A binder for this site on CynR, an HTH-type transcriptional regulator from Silicimonas sp., faced a mixed surface. Its helices and adjoining loops placed hydrocarbon side chains, which favor burial, beside charged groups and backbone atoms, which need water or a polar partner. The binder was a nanobody, numbered here sequentially along its chain, as is the target.

Target sequence, possibly a single domain of the protein: MNPLTMKHLRYFEALARLGHFGRAAEDCAITQPALSMQIRELEEIVGAPLVERAARQIRLTALGEDFAARARDPARGRRAG

Starting nanobody: EVQLVESGGGLVQPGGSLRLSCVGSGRDIGDYYMGWYRQAPGQEPEFLARILGPDLSLYADSVKGRFTISRDLAKSTVYLQMDYLKPEDTAVYYCNAIGRGRSGTAWGQGTQVTVSS

This is the structural model for those sequences.
């Protein structure tokens, strides 16, 4: 399992902001399958779902919403070395 | 592989508090993303909390504001402080470790928490 990276945070933040895998992938300059794989990896690291994929429209889980807020505010959610 | 042993469970009245401990051995718990889950009989395991970094911890909505995950790396221990306990918090609580850059997941044996009058 790959460790948590800034790439995971950046990609998830884009997905949360844009609400659409295709638009988020375009914003991040990667393919939609690559974005989906990175989000899946992030969910394995967290140990719980962050995205509800059952509906036509992408929705975050409650945990996903909390994680997105923390990824959006690095001064509050992280200490950079 | 890391071995995890939980302790601190017990019987507590509604509104009470407990602190669970999870001692890791065999490997440095700093190489893992440490977390807590719980499972009531006949239900799927429920995610509670995960430490992802020094100032990054996530909590399930059901426990946010009442439970706090923390760790002491020198003692090889992860904690779950549980406040304002409710009967619905009754479950077996499991410590969990997810490897950082390593494959594999480890689980403790679980510790029972019962919240009852």

All structures and outcomes were computed rather than measured, and changes in binding reflect how a predictive model rated each interface. Every step modified the best variant so far, called the working design, and was compared with it.

## Step 1: Positions 33 and 56

Two substitutions were made together: Y to L at position 33 in CDR1 and L to F at position 56 in CDR2. Y33 had hydrogen-bonded to the backbone of target L4 and packed against I45, while L56 lay against target R70.

Predicted binding was greatly reduced, and the pair was discarded. The model could not place the binder reliably. Leucine cannot replace tyrosine's hydrogen bond, but this step alone could not assign blame.

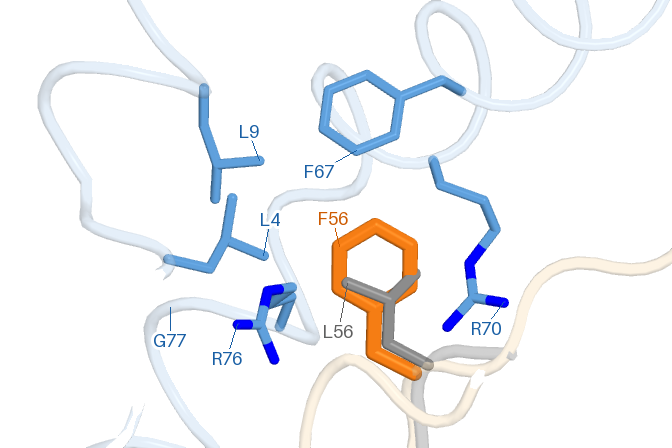
L to F at position 56 near target L4, F67 and R70, with the old side chain gray, the new one orange and target residues blue. In every panel, a dashed line is a polar contact in that particular model; the text counts only contacts that most of the models share.

## Step 2: Position 52

The substitution was L to W at position 52 in CDR2, where leucine touched target L4, V46 and F67.

Predicted affinity was far lower, so leucine stayed. No dependable binding arrangement emerged, possibly because the large, rigid indole did not fit among three nonpolar neighbors.

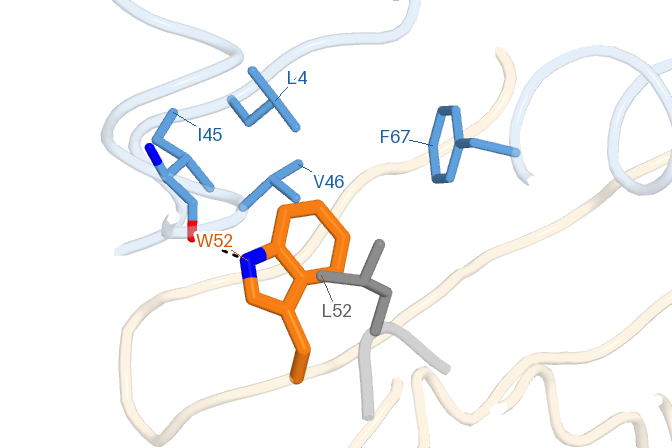
L to W at position 52, with target L4, I45, V46 and F67.

## Step 3: Position 100

In CDR3, the change was R to K at position 100. The arginine had no persistent contact with the target.

Predicted binding was essentially unchanged, and the substitution was not kept. Lysine only grazed target M1, and binder F47 gained contact with target V46. Exchanging positive residues at the periphery apparently mattered little.

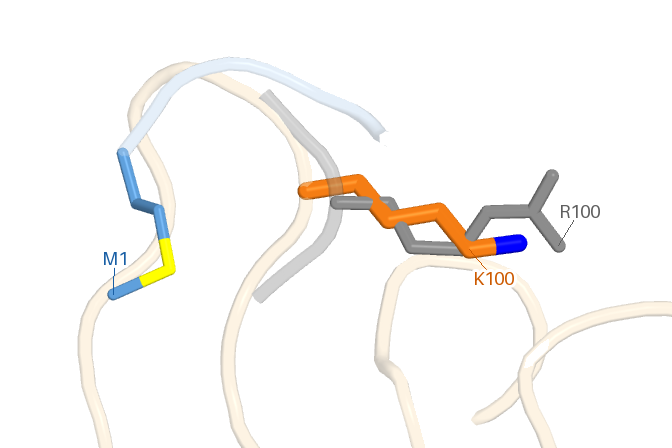
R to K at position 100, beside target M1.

## Step 4: Position 102

Another CDR3 arginine, which just brushed target M1, was replaced: R to Y at position 102.

The variant was about level by the score, and arginine was retained. Y102 formed a backbone-to-backbone hydrogen bond with M1, but such a bond makes no direct use of the ring and brought no evident gain.

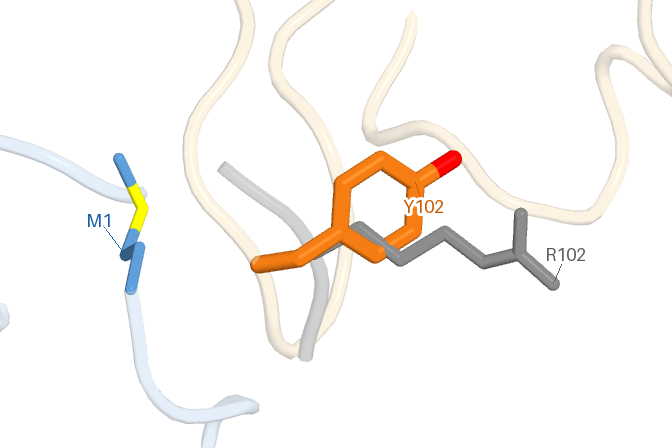
R to Y at position 102, beside target M1.

## Step 5: Position 56

L to F at position 56 was made on its own. The leucine had packed only against target R70.

Predicted binding improved, and this variant became the working design. F56 kept the R70 contact and also reached target L4 and F67, while the backbone of binder S57 hydrogen-bonded to R70. The broader ring probably covered nonpolar surface beyond leucine's reach. The result also pointed to the substitution at position 33 as the liability in step 1.

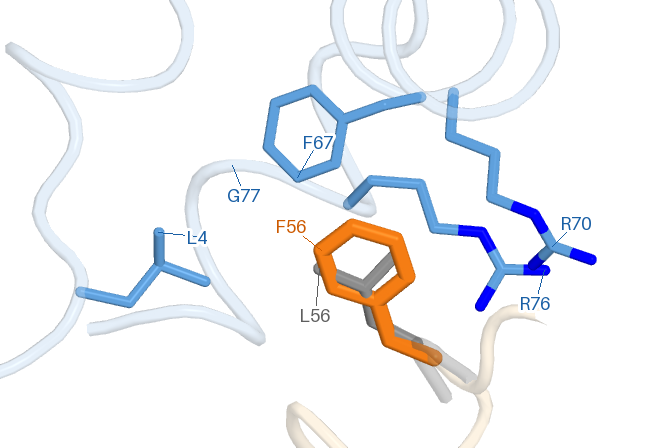
L to F at position 56, with target L4, F67 and R70.

## Step 6: Position 58

The substitution L to D at position 58 altered a CDR2 residue that rested on target V46, L63 and F67.

Aspartate was predicted to destabilize the complex severely and was rejected. The binder's placement became uncertain. Burying a carboxylate against this hydrophobic patch would probably cost hydration without supplying a compensating partner.

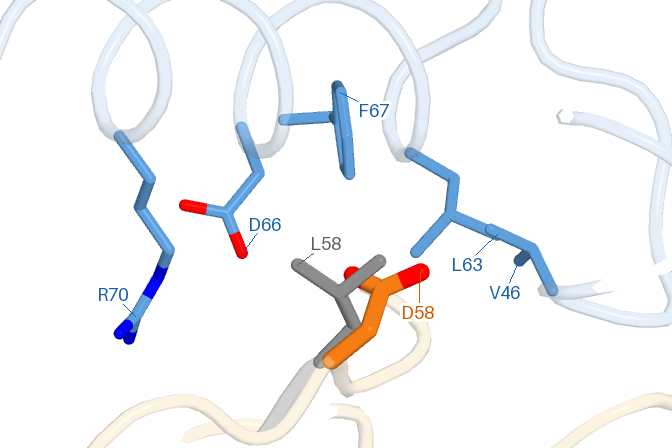
L to D at position 58, overlaid on the earlier design's pose, with target V46, L63, D66 and F67.

## Step 7: Position 50

R to A at position 50 shortened a CDR2 side chain that packed against target V46 and hydrogen-bonded to its backbone.

Predicted affinity fell sharply, and R50 remained. The model found no convincing complex. Alanine has neither a side-chain donor nor arginine's reach, and either loss could have contributed.

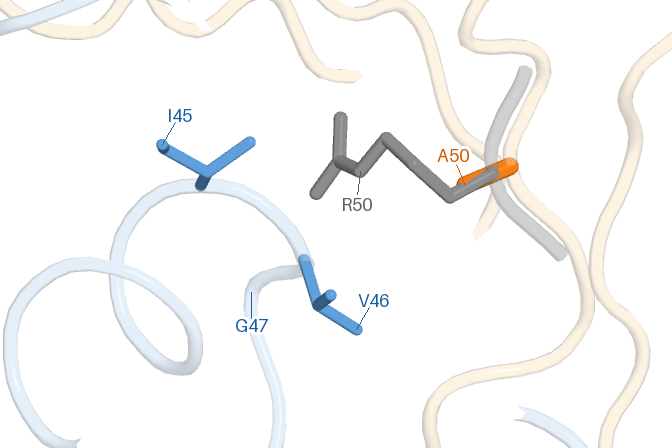
R to A at position 50, overlaid on the earlier design's pose, with target I45, V46 and G47.

## Step 8: Position 98

The change in CDR3 was I to K at position 98, where isoleucine had packed against target M1.

The variant was superior by the score and was carried forward. K98 still touched M1, but also packed against target E44 and G47, hydrogen-bonded to the E44 backbone and formed a salt bridge with its side chain. Binder R50 lost its packing on target V46. Lysine likely suited this spot because its hydrocarbon stem preserved packing while its amine reached polar partners.

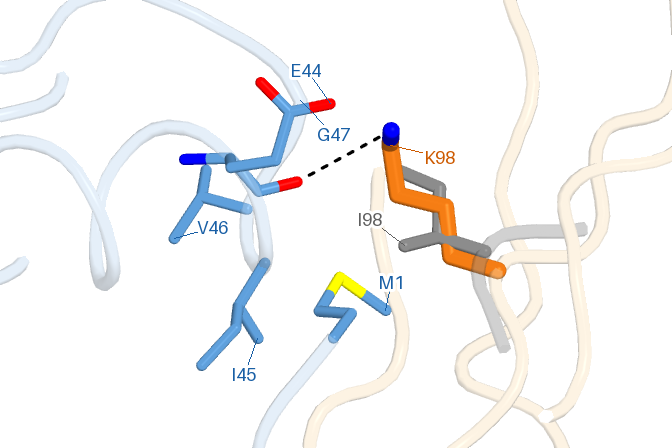
I to K at position 98, with target M1, E44 and G47.

## Step 9: Positions 52 and 55

Two CDR2 substitutions were combined, L to Y at position 52 and D to E at position 55. L52 now packed against target F67, and D55 made only glancing contact with target R70.

Predicted binding was much reduced, and neither was adopted. No reliable pose was obtained. Crowding by tyrosine would agree with the tryptophan result in step 2, although a contribution from glutamate could not be excluded.

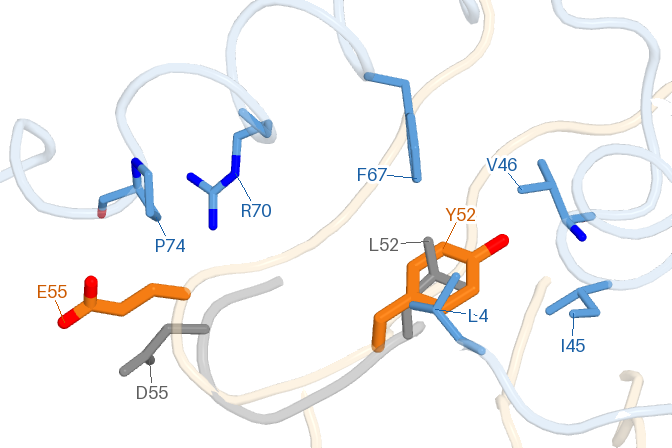
L to Y at position 52 and D to E at position 55, with target L4, V46, F67 and R70.

## Step 10: Positions 52 and 58

L to I at position 52 accompanied L to D at position 58. Both leucines touched target F67, and L58 also contacted V46 and L63.

The pair was far inferior by the score and was dropped. The complex was again poorly defined. Since D58 alone had produced a similar result, this step revealed little about isoleucine at position 52.

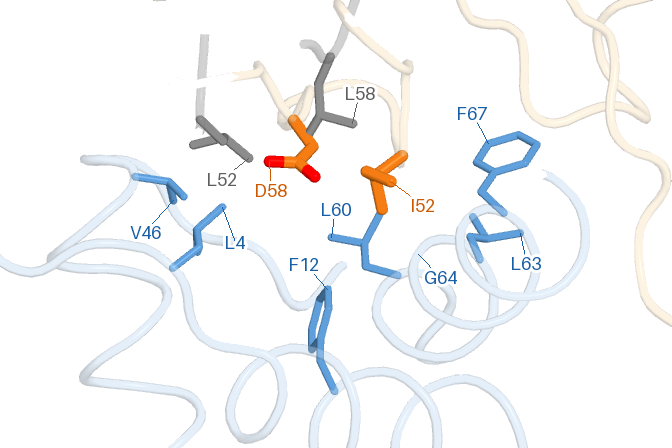
L to I at position 52 and L to D at position 58, with target L4, V46, L63 and F67.

## Step 11: Positions 52 and 101

L to W at position 52 was paired with G to L at position 101 in CDR3. L52 lay against target F67, while G101 shared a backbone-to-backbone hydrogen bond with target M1.

Predicted affinity was much lower, leaving the working design as it was. The model settled on no trustworthy orientation. W52 could have accounted for this, as in step 2, so the need for glycine remained unresolved.

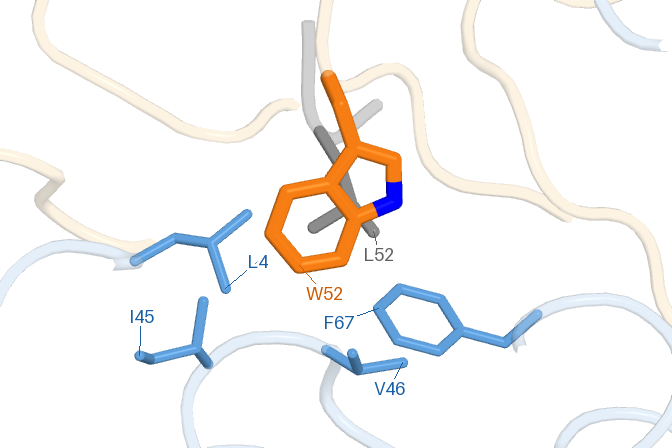
L to W at position 52, with target L4, I45, V46 and F67.

## Step 12: Position 56

F to L at position 56 restored the original residue in place of the ring that touched target L4, F67 and R70.

Predicted binding was reduced, so phenylalanine was kept. Leucine contacted only R70. Binder Y33 gained packing on target M1, and binder R50 on target V46, but these evidently did not compensate. The reversal supported the interpretation of step 5.

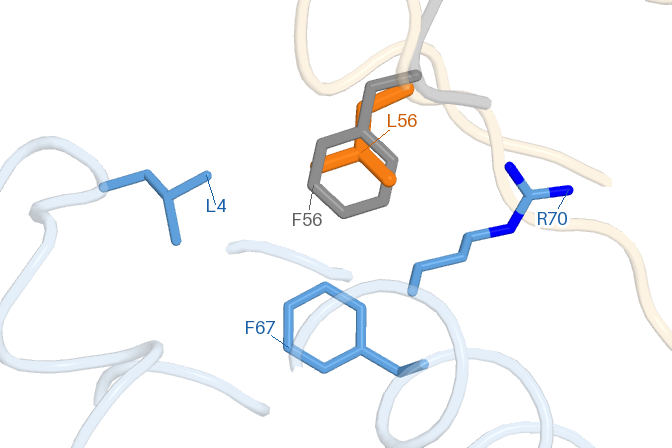
F to L at position 56, with target L4, F67 and R70.

## Step 13: Positions 59 and 100

The substitutions were Y to V at position 59 in CDR2 and R to K at position 100. Y59 had lightly touched target L63 and D66, and R100 had skimmed target M1.

Predicted affinity was higher, and both entered the working design. V59 grazed only L63, and K100 remained marginal to M1. Binder R50 regained packing on target V46, while binder L58 lost contact with target L63 and binder K98 lost its salt bridge to target E44. These contacts did not explain the gain. K100 had been neutral in an earlier background, but V59 was never tested alone, so neither could be credited.

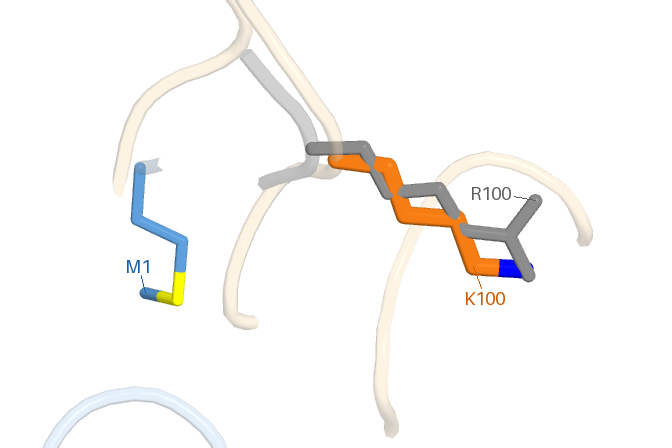
R to K at position 100, beside target M1.

## Step 14: Position 56

F to R at position 56 put a charged side chain where the ring met target L4, F67 and R70.

This was predicted to destabilize the complex greatly, and F56 stayed. The binder could not be positioned with confidence. Arginine probably matched the nonpolar pair poorly and may also have been repelled by R70.

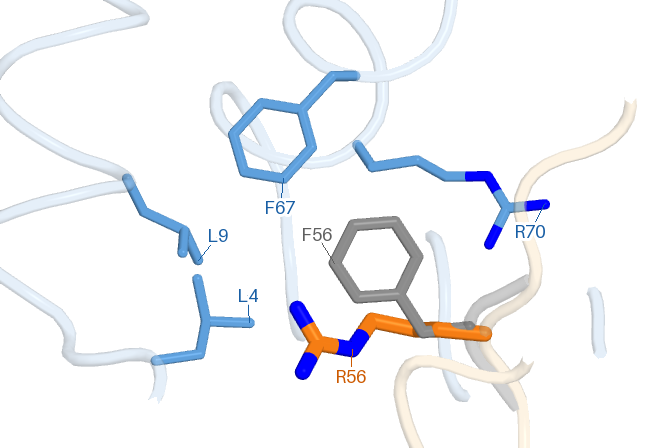
F to R at position 56, overlaid on the earlier design's pose, with target L4, F67 and R70.

## Step 15: Position 33

The substitution was Y to M at position 33. Tyrosine now packed against target P3 and I45 and hydrogen-bonded to the L4 backbone.

Predicted binding dropped steeply, and methionine was rejected. M33 kept only the I45 contact, although binder L58 recovered its packing on target L63. A flexible hydrophobic chain apparently could not replace a ring tipped with a hydroxyl.

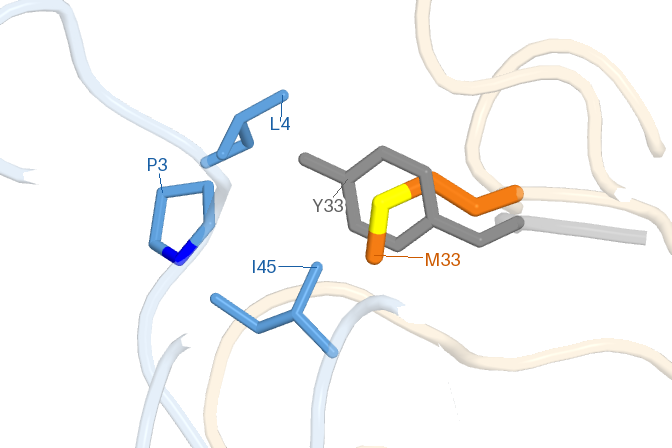
Y to M at position 33, with target P3, L4 and I45.

## Step 16: Position 58

L to P at position 58 replaced a side chain now packed against target V46, D66 and F67.

By the score, the variant was far inferior and was set aside. Proline touched only F67. Binder R50 gained a hydrogen bond to the target I45 backbone and binder L52 reached target L4, but the backbone of binder D55 lost a hydrogen bond to target R70. Proline probably covered too little of the patch and may have distorted CDR2.

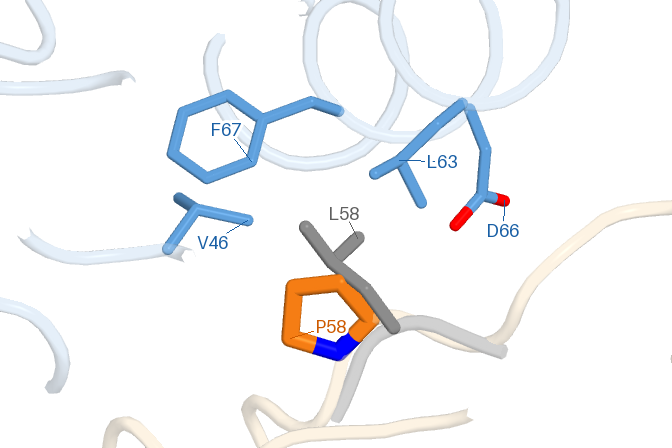
L to P at position 58, with target V46, L63, D66 and F67.

## Step 17: Positions 56 and 103

F to L at position 56 was combined with S to P at position 103 in CDR3. F56 contacted target L4, F67 and R70, whereas S103 scarcely reached target M1.

Predicted affinity was lower, and neither substitution was retained. L56 again touched only R70, and P103 remained peripheral. Binder L58 gained packing on target L63 and binder R102 a backbone hydrogen bond with M1, while binder D55 lost its bond to R70. As in step 12, removing the ring offered a sufficient explanation.

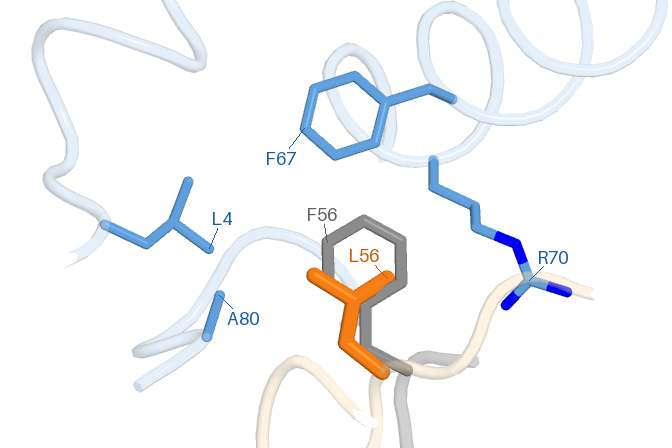
F to L at position 56, with target L4, F67 and R70.

## Step 18: Position 33

Y to E at position 33 exchanged the tyrosine that engaged target P3, I45 and the L4 backbone for an acid.

Predicted binding was greatly reduced, so tyrosine remained. The prediction gave no secure placement. Together with the methionine result, this suggested that neither a polar tip nor nonpolar bulk sufficed alone.

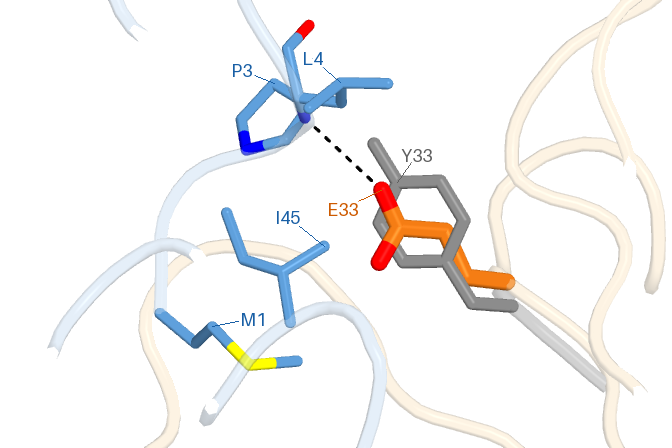
Y to E at position 33, with target M1, P3, L4 and I45.

## Step 19: Positions 50 and 103

R to N at position 50 was made alongside S to K at position 103. R50 packed against target V46 and bonded to its backbone, while S103 had only slight contact with target M1.

The pair was predicted to destabilize the complex and was not kept. N50 preserved the hydrogen bond but not the packing, and K103 merely brushed M1. Binder G99 gained a backbone hydrogen bond with M1, but binder F47 lost contact with V46 and binder K98 its bond to the target E44 backbone. Keeping a donor may explain why the decline was milder than with alanine, though the two substitutions were not separated.

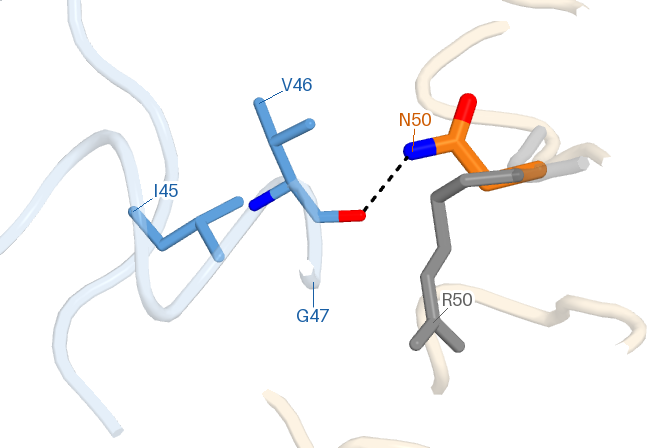
R to N at position 50, with target I45, V46 and G47.

## What the target wanted

The best design was that of step 13, carrying F56, V59, K98 and K100. Its predicted binding was greatly improved over the start, and its interface was modelled with confidence.

Final nanobody: EVQLVESGGGLVQPGGSLRLSCVGSGRDIGDYYMGWYRQAPGQEPEFLARILGPDFSLVADSVKGRFTISRDLAKSTVYLQMDYLKPEDTAVYYCNAKGKGRSGTAWGQGTQVTVSS

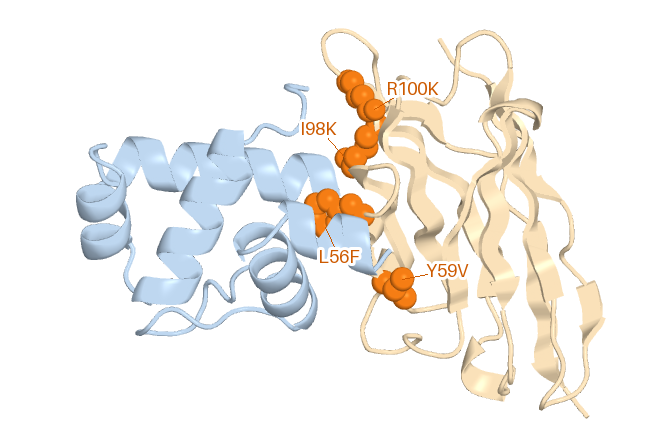
The final complex, with the target pale blue, the binder pale orange and the side chains that differ from the start as orange spheres.

The predictions favored nonpolar CDR2 side chains of particular sizes around target F67: leucine at binder positions 52 and 58, and phenylalanine at 56, which also reached target L4 and R70. Around these, they favored residues that combined packing with hydrogen bonds to the target backbone, namely binder Y33 at target L4, R50 at V46 and K98 at E44. The K98 salt bridge was absent from the final model and so appeared dispensable.

Framework residues completed the modelled interface but were never varied. Binder Y37 bonded to the target G47 backbone, F47 packed against target V46, A48 and L63, D61 touched target A62, and K64 formed a salt bridge with target D66. Lone substitutions at binder positions 100 and 102 made little predicted difference.

The predictions argued against a large aromatic residue at binder position 52, arginine or the smaller leucine at 56, aspartate or proline at 58, shortening R50, and every tested replacement of Y33.